Q: What surface does this minibinder cover on its target, a 4-oxalocrotonate tautomerase domain-containing protein from Actinomycetes?

Target: MPYVHLTLNKPDLPQETVNRLATSITDLLAQDMRKIARITVMNVDLQPERFWYVGATAVSGVGGHLEVLLSAEINTDEEKATFIAHAYDALQDILGDLASIFYIAVREIPALDWGYNGIPQGARTVDTD

Starting binder: GKKMTLQDLLRAMNEEEKAVFRQMVRIFMDPELSNEEKKEKFREALAQVSPPSARLVLYAIMAFALDMAEADPERVGGFDMNVLEDLLAEARAQ

Co-folded model of the target and the binder:
């Protein structure tokens, strides 16, 4: 259910490390955010080192951004905060020193505004009284 | 009765109802809880709101459960929808 986009300024990151990133973030989404791991999609986007800036200065350390798209109104603020903290720690553990500022965003989308395999999330109906 | 999606039901909720709904989502998705354990925890969560609010939250959890059954039958295929129907009947009786 989540779509995950991790951008990093490390163009030559080994495949084994990319696999660890994908596994770790997918598992944290299942643990902290109660998401279904087997339908979590993640893209790891590796960019040249020179394209990442903090405070208008080329970064020292690993620059990047983690963005998670998911349906609105399902998770609490506490769940999102816990995930952001755990994901940051996991990225640091796997990648080493991160840039001085490394953004992680949880972006909520109304359930009917997105979907997978051609079907909007939350498209099922119930008959109410 | 009116056919409503999860999004329709969420739009109809106030902040207290949404908080209970999110708590119930956490309970529903917990793989360590049996159907009977989920039922009791749902009942405890629903006690936080009035019966009309409990019915609204129950409809939203039913819509969520249908979506999850399609997405992950292994996790939710063992869930008994009668758990939610029984709780809905309890809320209507109040």
């Amino acid at each position: 259910m989540p779509y995950v986009h991790l951008t990093l300024n490390k163009p030559d990151l080994p495949q084994e490390t990319v696999n660890r990133l994908a596994t770790s973030i997918t598992d944290l989404l299942a643990q902290d955010m109660r998401k279904i791991a087997r339908i979590t999609v993640m893209n790891v986007d590796l960019q040249p080192e020179r394209f990442w800036y903090v405070g208008a200065t080329a970064v020292s350390g690993v620059g990047g951004h983690l963005e998670v798209l998911l349906s609105a109104e399902i998770n609490t603020d506490e769940e999102k905060a816990t995930f952001i903290a755990h994901a940051y720690d996991a990225l640091q553990d796997i990648l080493g020193d991160l840039a001085s500022i490394f953004y992680i965003a949880v972006r909520e989308i109304p359930a009917l505004d997105w979907g997978y395999n051609g079907i909007p999330q939350g498209a099922r109906t119930v008959d109410t009284d | 009765g009116k056919k409503m999606t999860l999004q329709d039901l969420l739009r109809a909720m106030n902040e207290e109802e949404k908080a209970v709904f999110r708590q119930m989502v956490r309970i529903f998705m917990d793989p360590e809880l049996s159907n009977e354990e989920k039922k009791e925890k749902f009942r405890e969560a629903l006690a936080q709101v009035s019966p009309p609010s409990a019915r609204l939250v129950l409809y939203a959890i039913m819509a969520f459960a249908l979506d999850m059954a399609e997405a992950d039958p292994e996790r939710v295929g063992g869930f008994d929808m009668n758990v939610l129907e029984d709780l809905l009947a309890e809320a209507r009786a109040q």

A: A short binder strand pairs with the target's C-terminal stretch around V126. The binder's helices cover a mixed surface, with hydrophobic I36 and I74, basic R34 and R38, and acidic E73 and E79. All structures and binding changes here are computed, not measured.

Q: What does the swap F64→Y do?

A: F64, in the binder's fourth helix, rests against target I74. With tyrosine, predicted binding is stronger, and this variant becomes the running best. The ring still meets I74, while binder L6 gains a backbone hydrogen bond with target R124. The hydroxyl may favor a small shift in seating, though the ring's own contacts don't explain the gain.

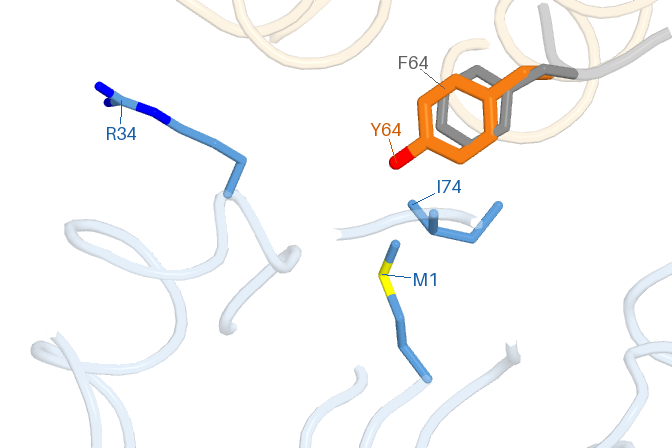
F64→Y near target M1, R34 and I74, with the old side chain gray, the new one orange and target residues blue. Each close-up shows one of several predicted models, with close polar atoms joined by dashes; only those that persist from model to model count as bonds in the text.

Q: What about G1→S, V25→D and A63→L together?

A: The old residues make only glancing contact: terminal G1 with target T128 and D129, V25 in the second helix with I74, and A63 in the fourth with R124 and V126. Computed binding goes up, and all three swaps are kept. S1 hydrogen-bonds to target D127, D25 forms a salt bridge with R34, and L63 lies along R124, T125 and V126. Charge pairing and fuller packing could both help, but no swap can be credited alone.

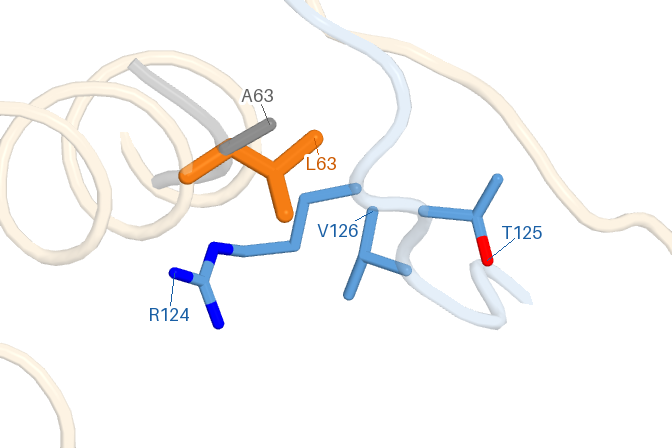
A63→L beside target R124, T125 and V126.

Q: How does R26→W fare?

A: R26, in the second helix, bridges to target E79 but also presses against the like-charged R34. The predicted effect is neutral, so the running best stands. Tryptophan keeps the R34 contact, and relief from repulsion may offset the lost salt bridge.

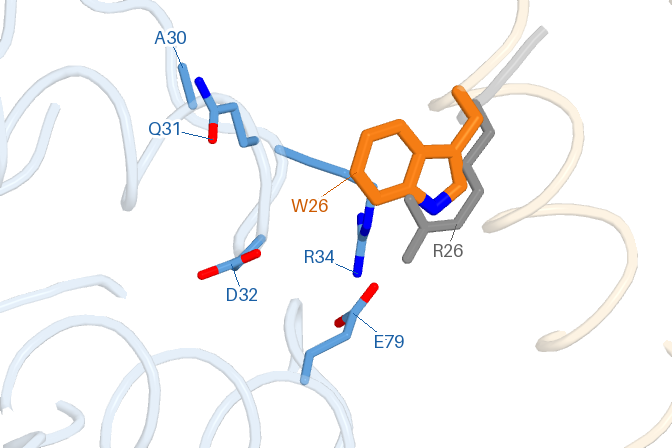
R26→W with target A30, Q31, D32, R34 and E79.

Q: And M4→F with D72→N?

A: M4, in the binder's strand, pairs its backbone with target V126 and touches T128. Loop residue D72 contacts target I36 and forms a salt bridge with R38. This variant is far less likely to bind, by the model, and is dropped. No reliable arrangement of the complex emerges, so there are no new contacts to interpret. Either the ring's bulk or the missing charge might be responsible.

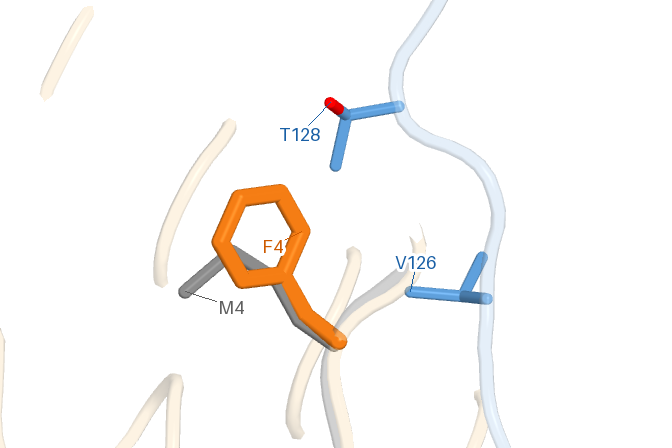
M4→F near target V126 and T128.

Q: What happens with L9→W?

A: L9, in the first helix, only grazes target V126 and T128. Computed binding goes down sharply, so leucine stays. Tryptophan makes fuller contact with both residues, which doesn't explain the loss. Perhaps such a large ring strains the fit beside the paired strands.

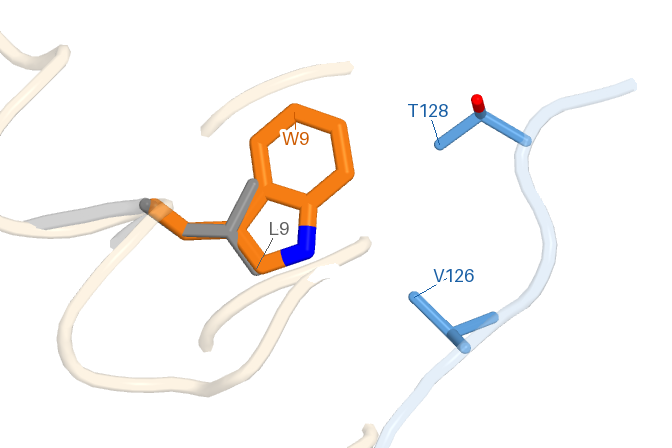
L9→W beside target V126 and T128.

Q: What comes of L63→Y with D72→Q?

A: Binder L63 lies along target R124 through V126, and D72 has its I36 contact and R38 salt bridge. The predicted effect is strongly negative, and neither swap is kept. Again the binder cannot be placed with confidence. Both variants that neutralize D72 behave this way, suggesting that its charge matters, although tyrosine could also crowd the target strand.

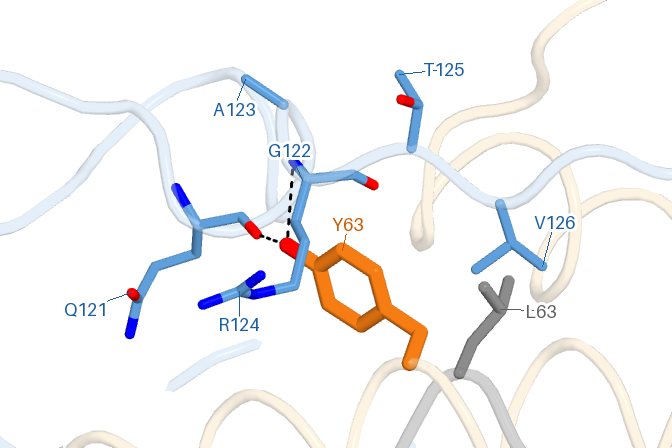
L63→Y with the target stretch from Q121 to V126.

Q: What does V76→Y do?

A: V76 sits in a binder loop with no lasting target contact. The tyrosine variant is superior by the score and becomes the running best. Y76 reaches target I36, and binder M29 gains contact with R34. The longer aromatic side chain probably covers hydrophobic surface that valine cannot reach.

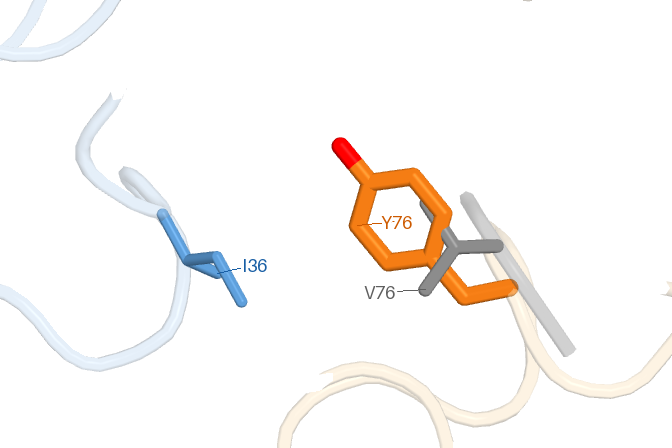
V76→Y near target I36.

Q: And R22→F?

A: R22, in the second helix, leans on target T76. Predicted binding is weaker, so arginine remains. Phenylalanine touches target I74 as well as T76, so lost packing isn't the evident cause. A flexible, charged side chain may better suit this partly polar patch.

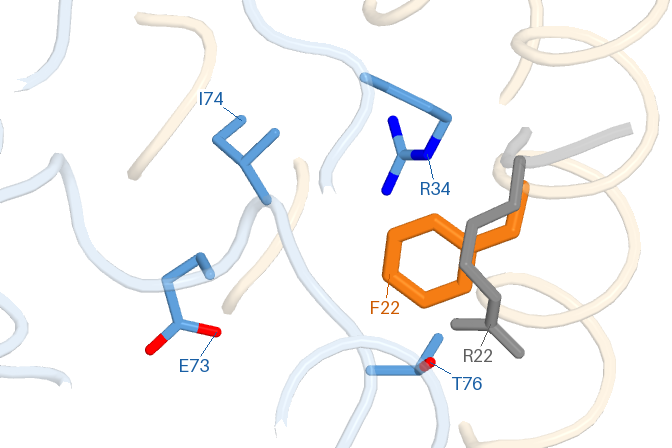
R22→F among target R34, E73, I74 and T76.

Q: What about E70→D?

A: E70, in the fourth helix, forms a salt bridge with target R124. Computed binding is essentially unchanged, and the running best keeps glutamate. Aspartate makes the same bridge, suggesting that either length will serve.

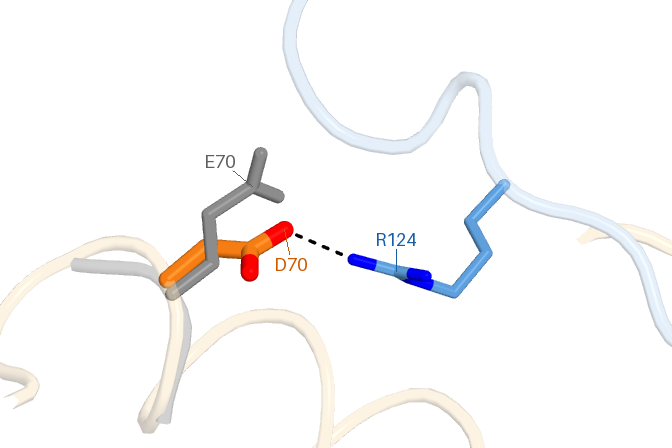
E70→D beside target R124.

Q: How does M4→F fare alone?

A: Binder M4 has its backbone bond to target V126 and its contact with T128. The variant is inferior by the score and is set aside. F4 preserves both interactions, but binder K2 loses hydrogen bonds to target T128 and D129, so the ring may disturb the end of the pairing. The loss is smaller than with D72→N included, which again points to D72, though the running best has changed in between.

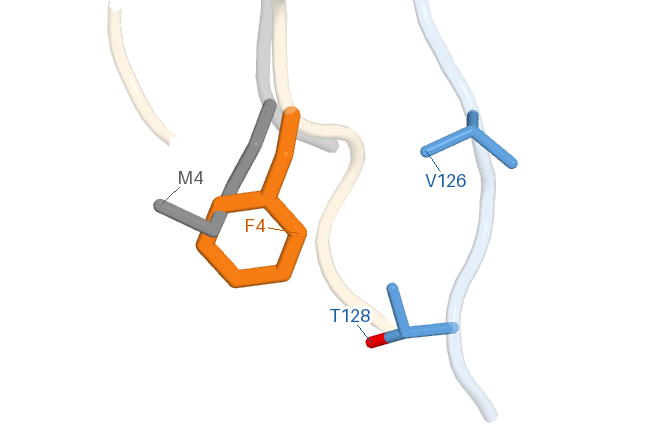
M4→F with target V126 and T128.

Q: What happens with E32→A, E74→S and F79→L?

A: All three lie in binder loops, and none consistently touches the target. The predicted effect is negative, so none is carried forward. The replacements make no steady contact either, but binder Y76 comes away from target I36. These loop residues may help position their neighbors, although the swaps can't be separated.

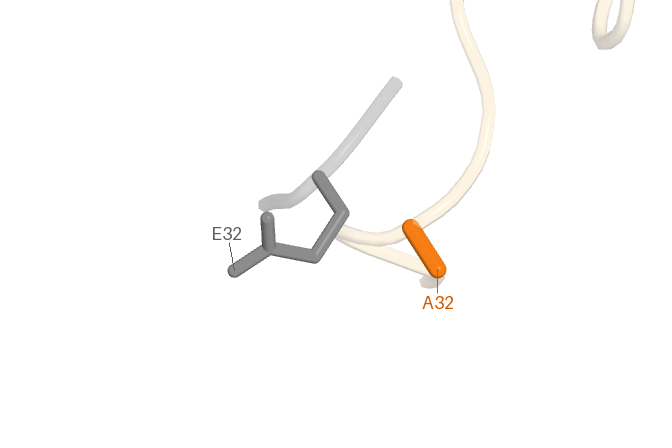
E32→A, with no target residue close enough to draw.

Q: And M4→Y with Q7→Y?

A: M4 pairs with target V126 and touches T128, while Q7, in the first helix, meets target P110. Computed binding goes down, leaving the running best as it is. Y4 keeps methionine's contacts, and Y7 spreads over target S71, E73, I74, A111 and G122. However, binder K2 loses its backbone bond to T128, R11 its bridge to E73, and Y76 its contact with I36. The added rings seem to cost more elsewhere than they gain locally.

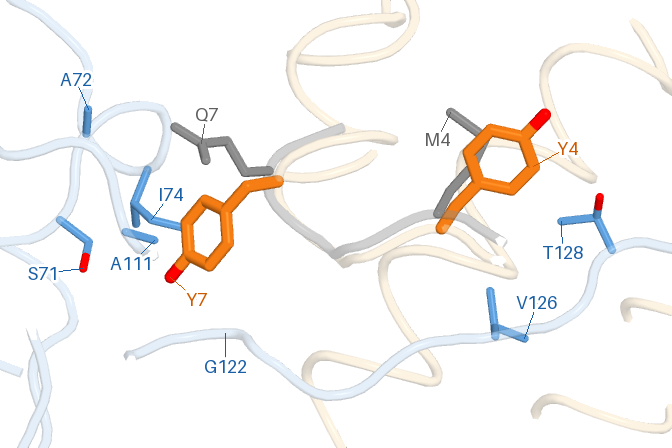
Q7→Y and M4→Y with target S71, A72, I74, A111, G122, V126 and T128.

Q: What do R11→D and F42→I do?

A: R11, in the first helix, bridges to target E73, while F42, in the third, has no stable target contact. By the model, this variant is less likely to bind, and it is discarded. Neither new residue engages the target, though binder K18 takes up a bridge to E73. An acid near E73 may be unfavorable, or isoleucine may alter the binder's own packing.

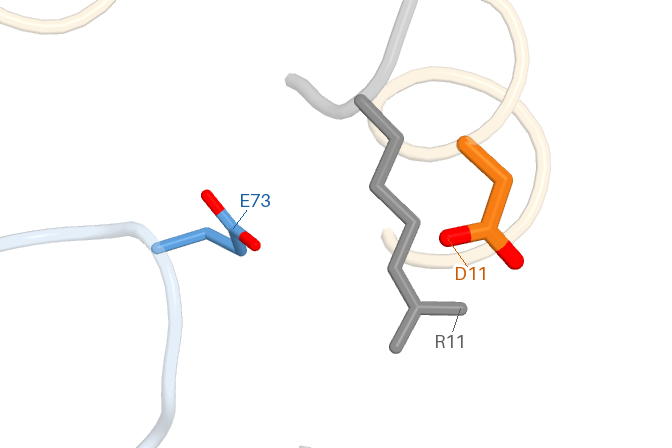
R11→D near target E73.

Q: What about A60→G with M68→E?

A: Both are in the fourth helix, where A60 makes no persistent target contact and M68 rests on target I36. The predicted effect is positive, and both swaps join the running best. G60 stays out of contact, while E68 keeps I36 and adds a salt bridge to R38. The binder also resettles: its T5 hydrogen-bonds to the backbone of target G122, while its R11 and D67 lose their bridges to E73 and R124. The new charge pair is a plausible cause, but glycine may contribute.

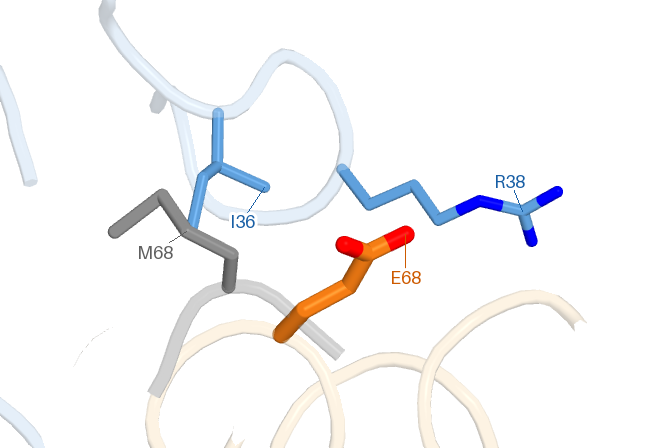
M68→E near target I36 and R38, with the old binder laid onto the new pose.

Q: How do L10→F and F79→L fare?

A: L10, in the first helix, touches target E73, and loop residue F79 has no regular partner on the target. Predicted binding is much weaker, so both swaps are dropped. F10 meets target I74 instead, as do binder L6 and Q7, while T5 loses its hold on target G122 and A123. The ring may pull the helix out of position, but F79→L also appears in an earlier losing variant and could share the blame.

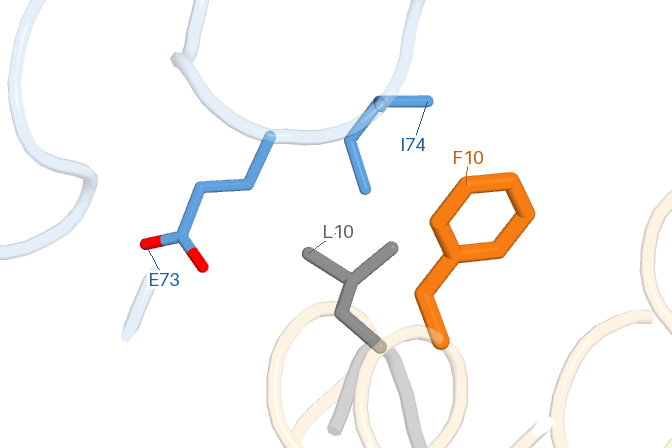
L10→F near target E73 and I74, with the old binder laid onto the new pose.

Q: And D67→N with E74→S?

A: D67, in the fourth helix, now sits against target I39 and Y116 and hydrogen-bonds to that tyrosine. Binder E74 has no sustained target contact. The variant is inferior by the score and is not kept. N67 only brushes target M1, Y116 and R124, S74 stays unengaged, and binder Y59 and M62 lose contact with V126. A carboxylate probably accepts the tyrosine's hydrogen bond better than an amide does, though E74→S may also matter.

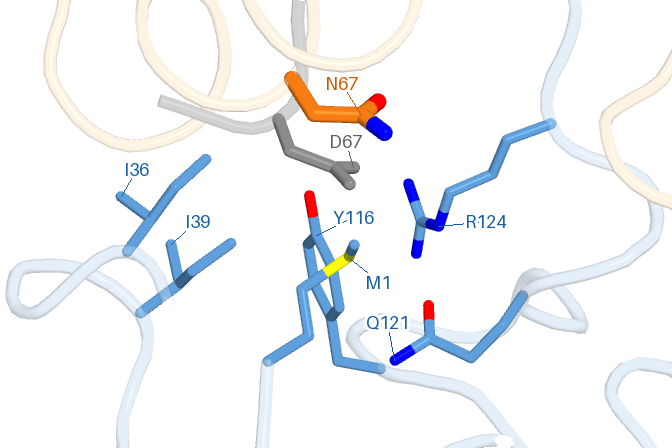
D67→N among target M1, I36, I39, Y116, Q121 and R124.

Q: Which design is best overall?

A: It is the variant carrying G1→S, V25→D, A60→G, A63→L, F64→Y, M68→E and V76→Y. Its predicted binding is far stronger than the starting design's, and its interface is modelled with confidence.

Final binder: SKKMTLQDLLRAMNEEEKAVFRQMDRIFMDPELSNEEKKEKFREALAQVSPPSARLVLYGIMLYALDEAEADPERYGGFDMNVLEDLLAEARAQ

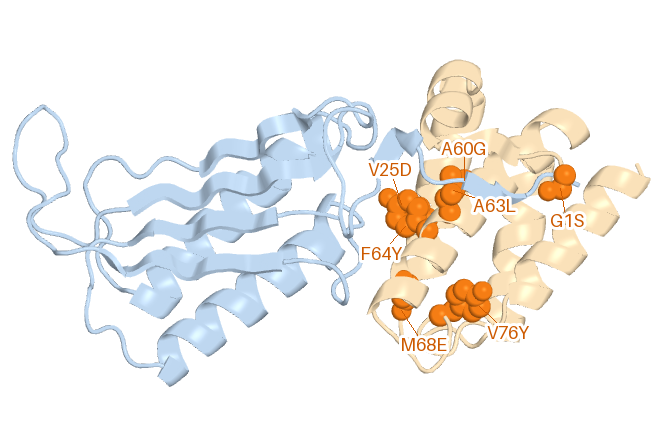
The whole final complex, with the target pale blue, the binder pale orange and side chains that differ from the start as orange spheres.

Q: What does this target want from a binder?

A: The predictions favor backbone hydrogen bonds from binder K2, M4, L6 and Q7 to the target stretch between G122 and T128, with flexible methionine at position 4 and leucine at 63 against V126. They also favor acids facing the target's arginines, with binder D25 at R34 and both E68 and D72 at R38, plus D67 at target Y116. The evidence for those acids and L63 comes from combined swaps. Tyrosines at binder positions 64 and 76 each help on their own, although Y76 has no steady target contact in the final complex.

The predictions disfavor the aromatic swaps at binder positions 4, 9 and 22, even where these add contact. Less certainly, they argue against rings at 7, 10 and 63, against neutralizing D67 or D72, and against treating binder loop residues such as E74 and F79 as free to change just because they lie off the interface.